# Side-chain chemistry at an antibody interface with a C_GCAxxG_C_C family protein

The target is a C_GCAxxG_C_C family protein from Desulfovibrionaceae, or possibly one domain of it: MSCAQALATTYADLVGLREEQAKALASGFGLGMGRKQTCGALTVALMLSGLAGKGDACASLMDAFEKEMGSTQCAFFVDQFGYSRCRDLLRFVSRQLNERAFG

The starting binder is an antibody Fv: VH: QVQLVQSGAEVKKPGSSVKVSCKSSGGTLRNYFVSWVRQAPGQGLDWMGGIIPVNGMTAYAQKFQGRVTISADIFSNTAYMELNSLTSEDTAVYFCARIGHNNPSEDSHVWGQGTTVTVSS VL: QSALTQPPAVSGTPGQRVTISCSGSDSDDGYSSFNWYQQFPGTAPKLLIYSDNKRPSVVPDRFSGSKSGTSASLAISGLQSEDEAEYYCAAWDLRIEAKVFGGGTQLTVL

Predicted starting complex, target first:
Amino acid sequence: MSCAQALATTYADLVGLREEQAKALASGFGLGMGRKQTCGALTVALMLSGLAGKGDACASLMDAFEKEMGSTQCAFFVDQFGYSRCRDLLRFVSRQLNERAFG
Amino acid sequence: QVQLVQSGAEVKKPGSSVKVSCKSSGGTLRNYFVSWVRQAPGQGLDWMGGIIPVNGMTAYAQKFQGRVTISADIFSNTAYMELNSLTSEDTAVYFCARIGHNNPSEDSHVWGQGTTVTVSS
Amino acid sequence: QSALTQPPAVSGTPGQRVTISCSGSDSDDGYSSFNWYQQFPGTAPKLLIYSDNKRPSVVPDRFSGSKSGTSASLAISGLQSEDEAEYYCAAWDLRIEAKVFGGGTQLTVL
């Protein structure tokens, strides 16, 4: 299960998704949408924010991620750490979701 | 324009430690990856590790694990690399580099001038 | 100690196109994107190519990079005397969890 799918399933109940729906929706966002672009955890967080009625803060969430983690792009983390930092990115995103949407 | 200025050359005895600083001007280190790379005389580039200052995320090459400590001080906009238990094989020029996440400009990947560390008895 | 193999030297004449190879292991090795660096004697390396084939804005378009499997290539077209330098490839090696540099290639412009 990718980092994107793990995040989606963690918040599935809070946004009215079944676990299999959350996994399916998140399945395309792993490895920066397969091209090491925008981190899948961040993309799923934007989706969850939208489902929670907070979609208008997407730019603010993207800015916070870049400011506090270094980059929105998966390649930045893979090029410096491989995949070892996925859990740290998930932690940051979860804190942002809790503060902004579910808090 | 971003510049990384490193501390001056050092001569050390075997068994001692060295701490090299890397100060940024013209741009922040805060949310960039600061990488440390060394180059022994006549040799290639040898990656040591790095840090993202704002969150303390570090990576270390296994070759240096346990001997190297990489840190940063956001308030002074300075990164540090400390290498312990020096031997003559640690004689090298030590470079820091600031590595960005999106690279549309010349400021996204900048190197310091290097710090020569000589380990001799 | 490098997992990335480069030829130790290449040469060309002004105006020619030269390529520098960078070969990883032929097994199921995983590498991140490849970067290329240029280094003149007594100076710090400079980034030439990132993300396999992208150039920083300050790098002339006669430098290009490519990747095929676990191998990367740097091409320099319109070779100039100022291109005489050492060139290194680099990538994150997913198996050993470290950044690795190639051994370096000295380019001589004849």

Binder residues are marked HC (heavy chain) or LC (light chain), and unmarked residues belong to the target. Numbering runs sequentially along each chain. All structures and binding changes here are computed predictions, not observations.

The site is largely helical. Its aromatic patch, Phe76 and Phe81, lies against HC Phe33 and HC Ile52. Around it, HC Arg30 meets Lys67 and Glu68, HC Met57 reaches Arg85 and Asp88, and CDR-L3 covers Asp79 through Tyr83. Each mutant is made from, and compared with, the best design so far, called the working design.

## 1. HC Met57Lys

The HC Met57Lys mutant is predicted to bind less tightly than the starting design. In CDR-H2, methionine rests against Phe81, Arg85 and Asp88. Lysine turns instead to Glu68, forming a salt bridge and a hydrogen bond to its backbone. The binder shifts, HC Arg30 trades Glu68 for Glu66, and HC Phe33 leaves Phe76. The new charge pairs apparently cannot repay the lost packing, and methionine stays.

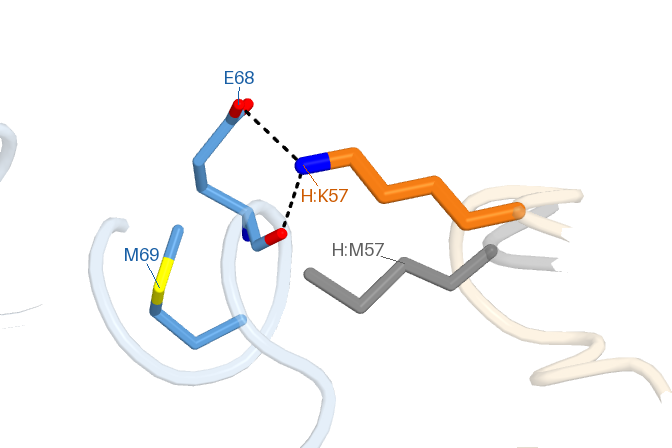
HC Met57Lys, with the old binder laid onto the new pose, shows the old side chain in gray, the new in orange and target Glu68 and Met69 in blue. The close-ups each come from a single predicted structure, whose polar contacts are dashed; the description keeps to bonds found in a majority of the models.

## 2. HC Thr58Ser

With HC Thr58Ser, predicted binding improves. Both residues hydrogen-bond to Arg85 through their own backbone, but neighbouring HC Met57 now also reaches Phe77. Removing threonine's methyl group may let CDR-H2 settle closer. Serine enters the working design.

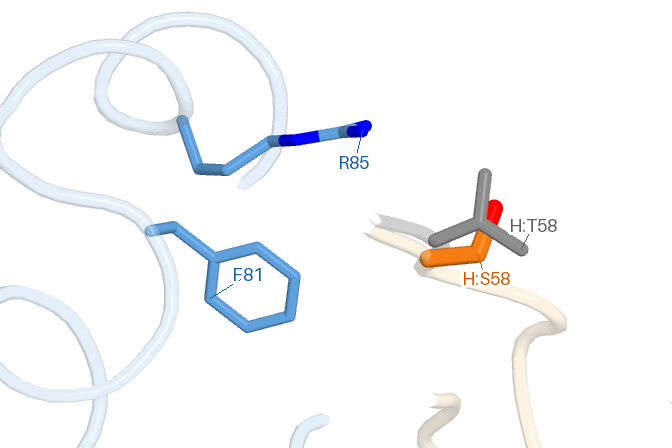
HC Thr58Ser is shown with target Phe81 and Arg85.

## 3. HC Phe33Leu

The computed effect of HC Phe33Leu on binding is strongly negative. This CDR-H1 ring sits against Phe76, Gln80 and Phe81, and with leucine the binder cannot be placed reliably. Hydrophobicity alone seems insufficient, perhaps because the target's rings need a broad, flat partner. Phenylalanine stays.

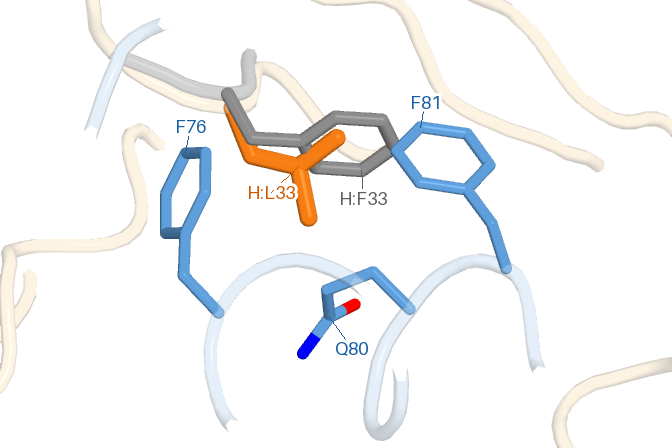
HC Phe33Leu is shown with target Phe76, Gln80 and Phe81.

## 4. HC Ile52Ser

The HC Ile52Ser mutant is expected to bind far less tightly than the working design. Isoleucine in CDR-H2 covers Phe76 and Phe81, while the mutant yields no trustworthy complex. A small polar side chain probably leaves those rings poorly buried. Isoleucine is retained.

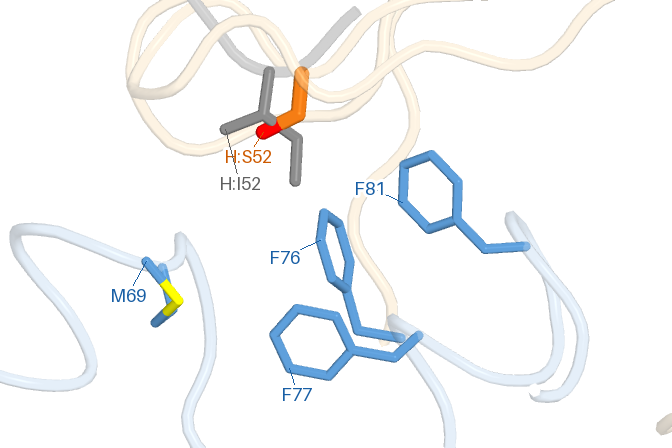
HC Ile52Ser is shown with target Met69, Phe76, Phe77 and Phe81.

## 5. LC Trp92Leu

For LC Trp92Leu, modelled binding improves. Tryptophan in CDR-L3 lies along Gln80, Phe81 and Gly82, and leucine along Asp79, Gln80 and Phe81. New hydrogen bonds join LC Glu97 to Ser84 and LC Lys99 to Gln80, so removing the bulky indole may help the rest of the loop approach. Leucine is carried forward.

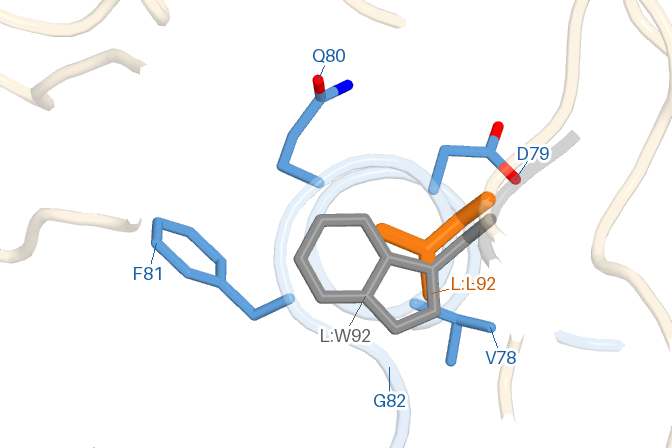
LC Trp92Leu is shown with target Val78 through Gly82.

## 6. LC Leu92Tyr

The predicted effect of LC Leu92Tyr is roughly neutral. Tyrosine keeps leucine's partners, adds Gly82 and hydrogen-bonds to the Phe81 backbone, while LC Ser32 bonds to Asp79. However, the hydrogen bonds from HC Asn55 to the Met69 backbone and from LC Glu97 to Ser84 disappear. Gains and losses seem to cancel, and leucine stays.

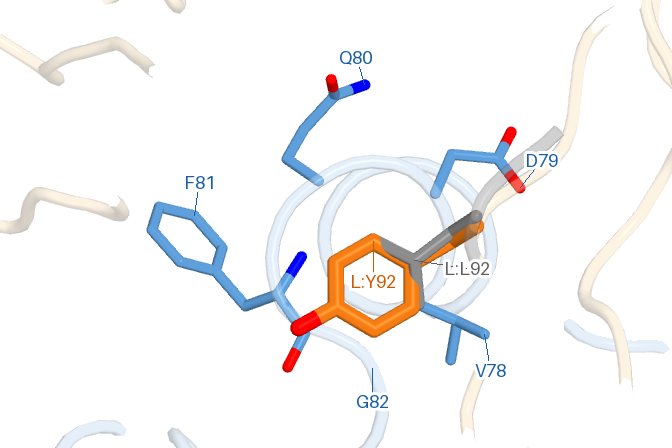
LC Leu92Tyr is shown with target Val78 through Gly82.

## 7. HC Asn55Pro

The HC Asn55Pro mutant is predicted to bind much more weakly. Asparagine hydrogen-bonds to the backbone of Glu68 and Met69, whereas proline, which has no donor, merely touches Met69. HC Arg30, HC Val54 and HC Met57 also lose contacts, although CDR-L3 gains some. Proline's rigid ring may distort CDR-H2 as well as removing its polar anchor. Asparagine is kept.

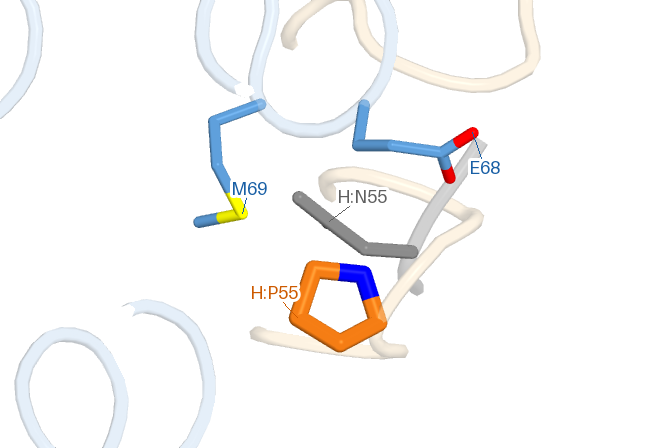
HC Asn55Pro is shown with target Glu68 and Met69.

## 8. HC Met57Arg

With HC Met57Arg, computed binding worsens sharply. Methionine contacts Phe77, Phe81, Arg85 and Asp88. Arginine keeps Phe81 and forms a salt bridge with Asp88, but gives up Phe77 and brings its positive charge close to Arg85. LC Leu92 also loses Phe81. Together with the lysine result, this suggests that the position prefers uncharged packing, even with acidic partners in reach. Methionine stays.

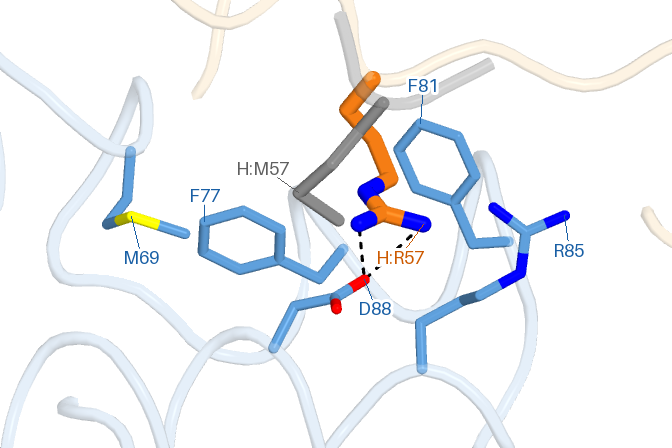
HC Met57Arg is shown with target Phe77, Phe81, Arg85 and Asp88.

## 9. HC Asn31Lys

The modelled effect of HC Asn31Lys is negative. In CDR-H1, a hydrogen bond to the Glu66 backbone gives way to a salt bridge with that residue, and LC Glu97 loses its bond to Ser84. A long, charged side chain may cost more to order and desolvate here than the bridge returns. Asparagine remains.

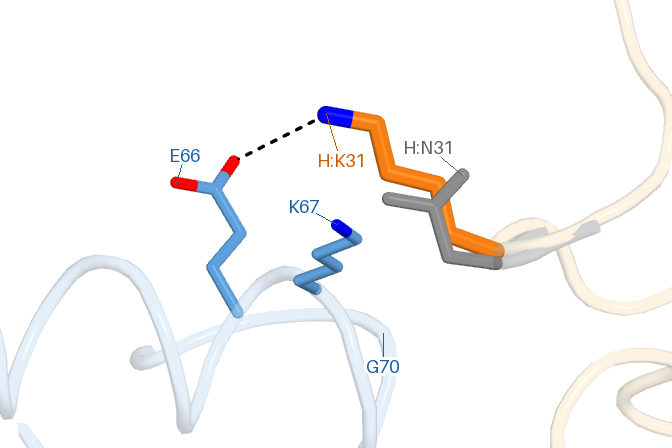
HC Asn31Lys is shown with target Glu66, Lys67 and Gly70.

## 10. HC His101Asp + LC Gly30Pro + LC Tyr31His + LC Leu94Phe

The HC His101Asp + LC Gly30Pro + LC Tyr31His + LC Leu94Phe mutant is predicted to bind more tightly than the working design. In CDR-H3, HC Asp101 keeps histidine's contact with Phe76 and adds a hydrogen bond to Ser71. LC Phe94 extends leucine's contact with Tyr83 to Val78 and Gly82.

In CDR-L1, LC Tyr31 has no stable partner, but LC His31 lies against the target's loop residues Leu31, Gly34 and Lys36. It hydrogen-bonds to the Gly34 backbone, and its own backbone bonds to Lys36. LC position 30 makes no lasting contact before or after, though proline may stiffen the loop.

Elsewhere, LC Asp29 bonds to Tyr83, HC Asn31 reaches Gly70 and HC Ile52 reaches Phe77, while LC Glu97 loses a hydrogen bond to Ser84. The wider footprint plausibly explains the gain, but no single edit can take the credit. All four are carried forward.

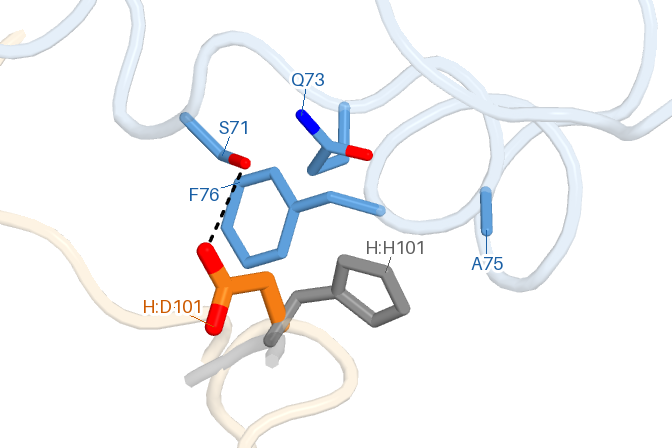
HC His101Asp is shown with target Ser71, Gln73, Ala75 and Phe76.

## 11. HC Asn31Ser

For HC Asn31Ser, predicted binding holds about level. Serine keeps the Gly70 contact but drops asparagine's hydrogen bonds to the backbone of Glu66 and Lys67. Those bonds apparently contribute little, and a compact neutral residue may be enough. The working design keeps asparagine.

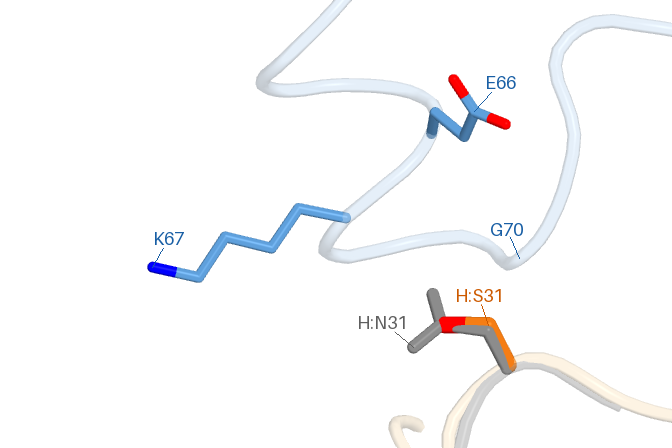
HC Asn31Ser is shown with target Glu66, Lys67 and Gly70.

## 12. HC Asn31Glu + HC Ile52Phe + HC Ala59Trp + LC Lys99Asn

The computed effect of HC Asn31Glu + HC Ile52Phe + HC Ala59Trp + LC Lys99Asn is strongly negative. Beforehand, HC Asn31 bonds to the target backbone, HC Ile52 meets Phe76, Phe77 and Phe81, HC Ala59 touches Phe81, and LC Lys99 bonds to Gln80. The mutant's placement is too uncertain to show new contacts. Larger rings may crowd Phe81, and glutamate may repel Glu66, but the causes cannot be separated. None of these edits is kept.

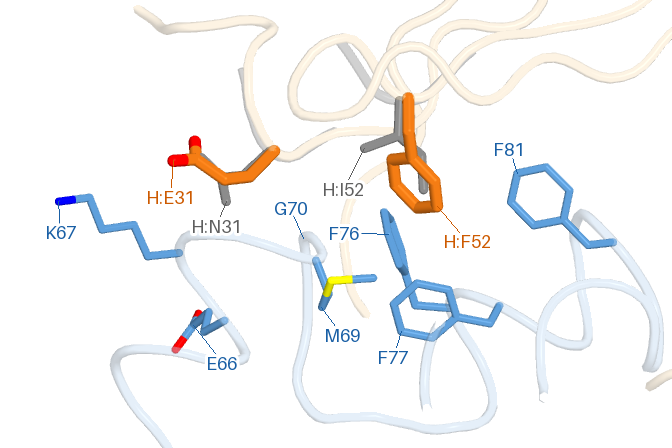
HC Ile52Phe + HC Asn31Glu, laid onto the earlier design's pose, are shown with target residues including Glu66, Lys67, Phe76 and Phe81.

## 13. LC His31Phe

The LC His31Phe mutant is expected to bind less tightly. Phenylalanine holds none of histidine's contacts with target Leu31, Gly34 and Lys36. LC Asp29 also releases Tyr83, and LC Ser33 loses its hydrogen bond to Asp79. Since tyrosine likewise lacks a stable partner here, histidine's smaller, nitrogen-bearing ring probably helps seat CDR-L1. Histidine stays.

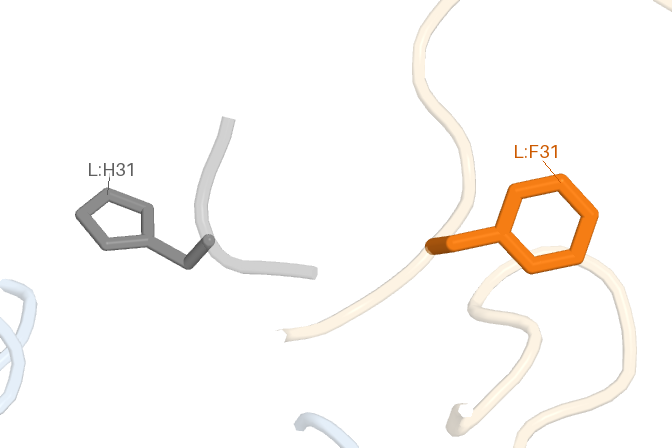
LC His31Phe is shown with the old binder laid onto the new pose and no target residue close enough to draw.

## 14. HC Glu106Asp

With HC Glu106Asp, modelled binding is essentially unchanged. Neither acid engages the target consistently from this CDR-H3 position. HC Asn102 gains packing against Ala75 while HC Asp101 loses it against Ser71, which suggests a minor loop adjustment. Glutamate is retained.

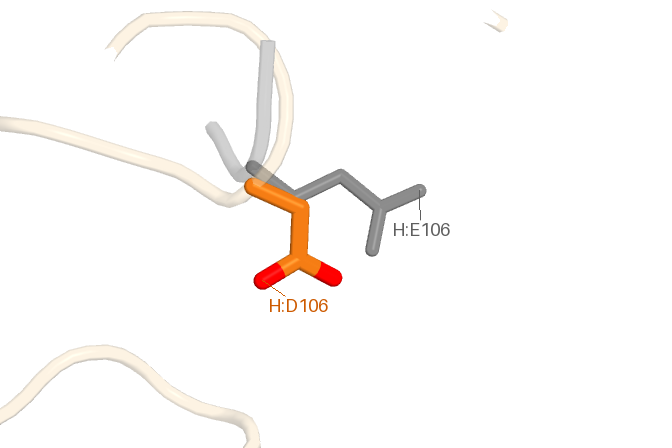
HC Glu106Asp is shown with no target residue near enough to draw.

## 15. HC Arg30Lys + HC Tyr32Arg + HC Phe33Lys + HC Asn102Ser

The predicted effect of HC Arg30Lys + HC Tyr32Arg + HC Phe33Lys + HC Asn102Ser is severely negative. In the working design, HC Arg30 bonds to the Lys67 backbone and HC Phe33 covers Phe76, Gln80 and Phe81. HC Tyr32 only grazes Phe76, as HC Asn102 does Ala75 and Asp79. No dependable complex emerges for the mutant. Putting a charge against the aromatic patch is a plausible cause, although this mutant does not isolate it. The edits are dropped.

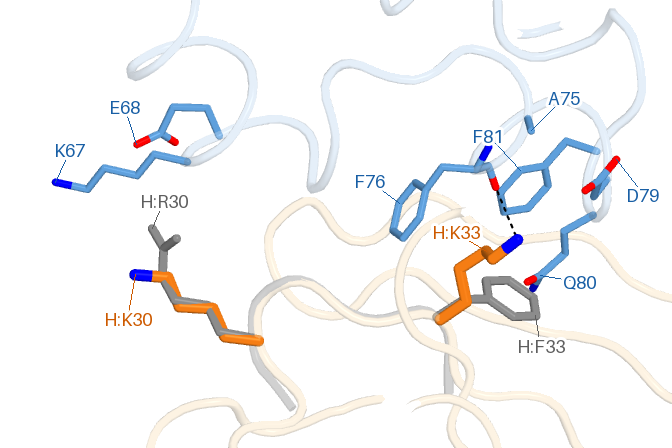
HC Phe33Lys + HC Arg30Lys are shown with target residues including Lys67, Glu68, Phe76 and Phe81.

## 16. LC Ala98Glu

The LC Ala98Glu mutant is predicted to bind about as tightly as the working design. Neither residue makes a persistent target contact, so the added charge in CDR-L3 probably faces solvent. Alanine stays.

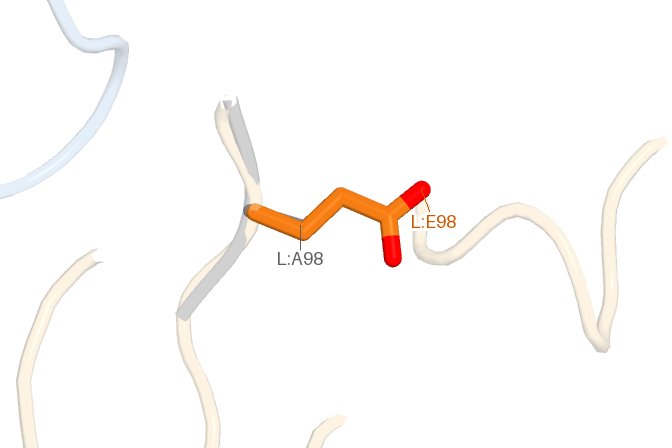
LC Ala98Glu is shown with no target residue within drawing range.

## What this target wants from a binder

The best design overall is mutant 10, which carries HC Thr58Ser + HC His101Asp + LC Gly30Pro + LC Tyr31His + LC Trp92Leu + LC Leu94Phe and is predicted to bind far better than the start.

Its sequence is: VH: QVQLVQSGAEVKKPGSSVKVSCKSSGGTLRNYFVSWVRQAPGQGLDWMGGIIPVNGMSAYAQKFQGRVTISADIFSNTAYMELNSLTSEDTAVYFCARIGDNNPSEDSHVWGQGTTVTVSS VL: QSALTQPPAVSGTPGQRVTISCSGSDSDDPHSSFNWYQQFPGTAPKLLIYSDNKRPSVVPDRFSGSKSGTSASLAISGLQSEDEAEYYCAALDFRIEAKVFGGGTQLTVL

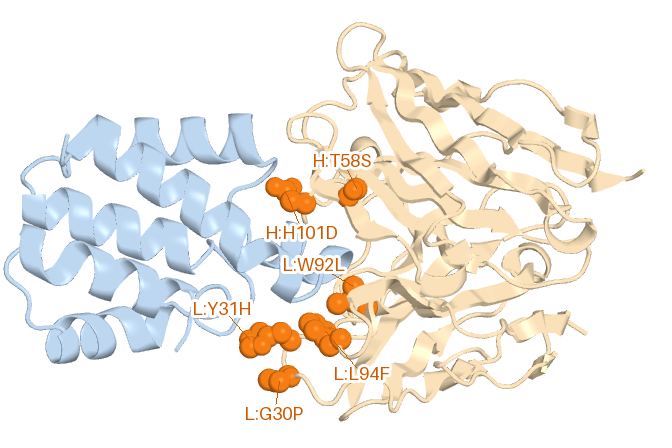
The final complex shows the target in pale blue, the binder in pale orange and the side chains that differ from the start as orange spheres.

The predictions favor a closely fitted hydrophobic centre over Phe76, Phe77 and Phe81: an aromatic ring at HC 33, a branched aliphatic residue at HC 52 and uncharged methionine at HC 57, with serine beside it at HC 58. At LC 92, leucine is preferred to tryptophan, and tyrosine does about as well as leucine.

Around that centre, they favor hydrogen bonds to the target backbone from asparagine at HC 55 and histidine at LC 31, and a compact neutral residue at HC 31. HC Asp101, LC Pro30 and LC Phe94 are supported only as part of a group.

They argue against shrinking HC Phe33 or HC Ile52, placing proline at HC 55, or putting phenylalanine at LC 31. They also disfavor positive charge at HC 31 or HC 57, where each new salt bridge comes with weaker predicted binding.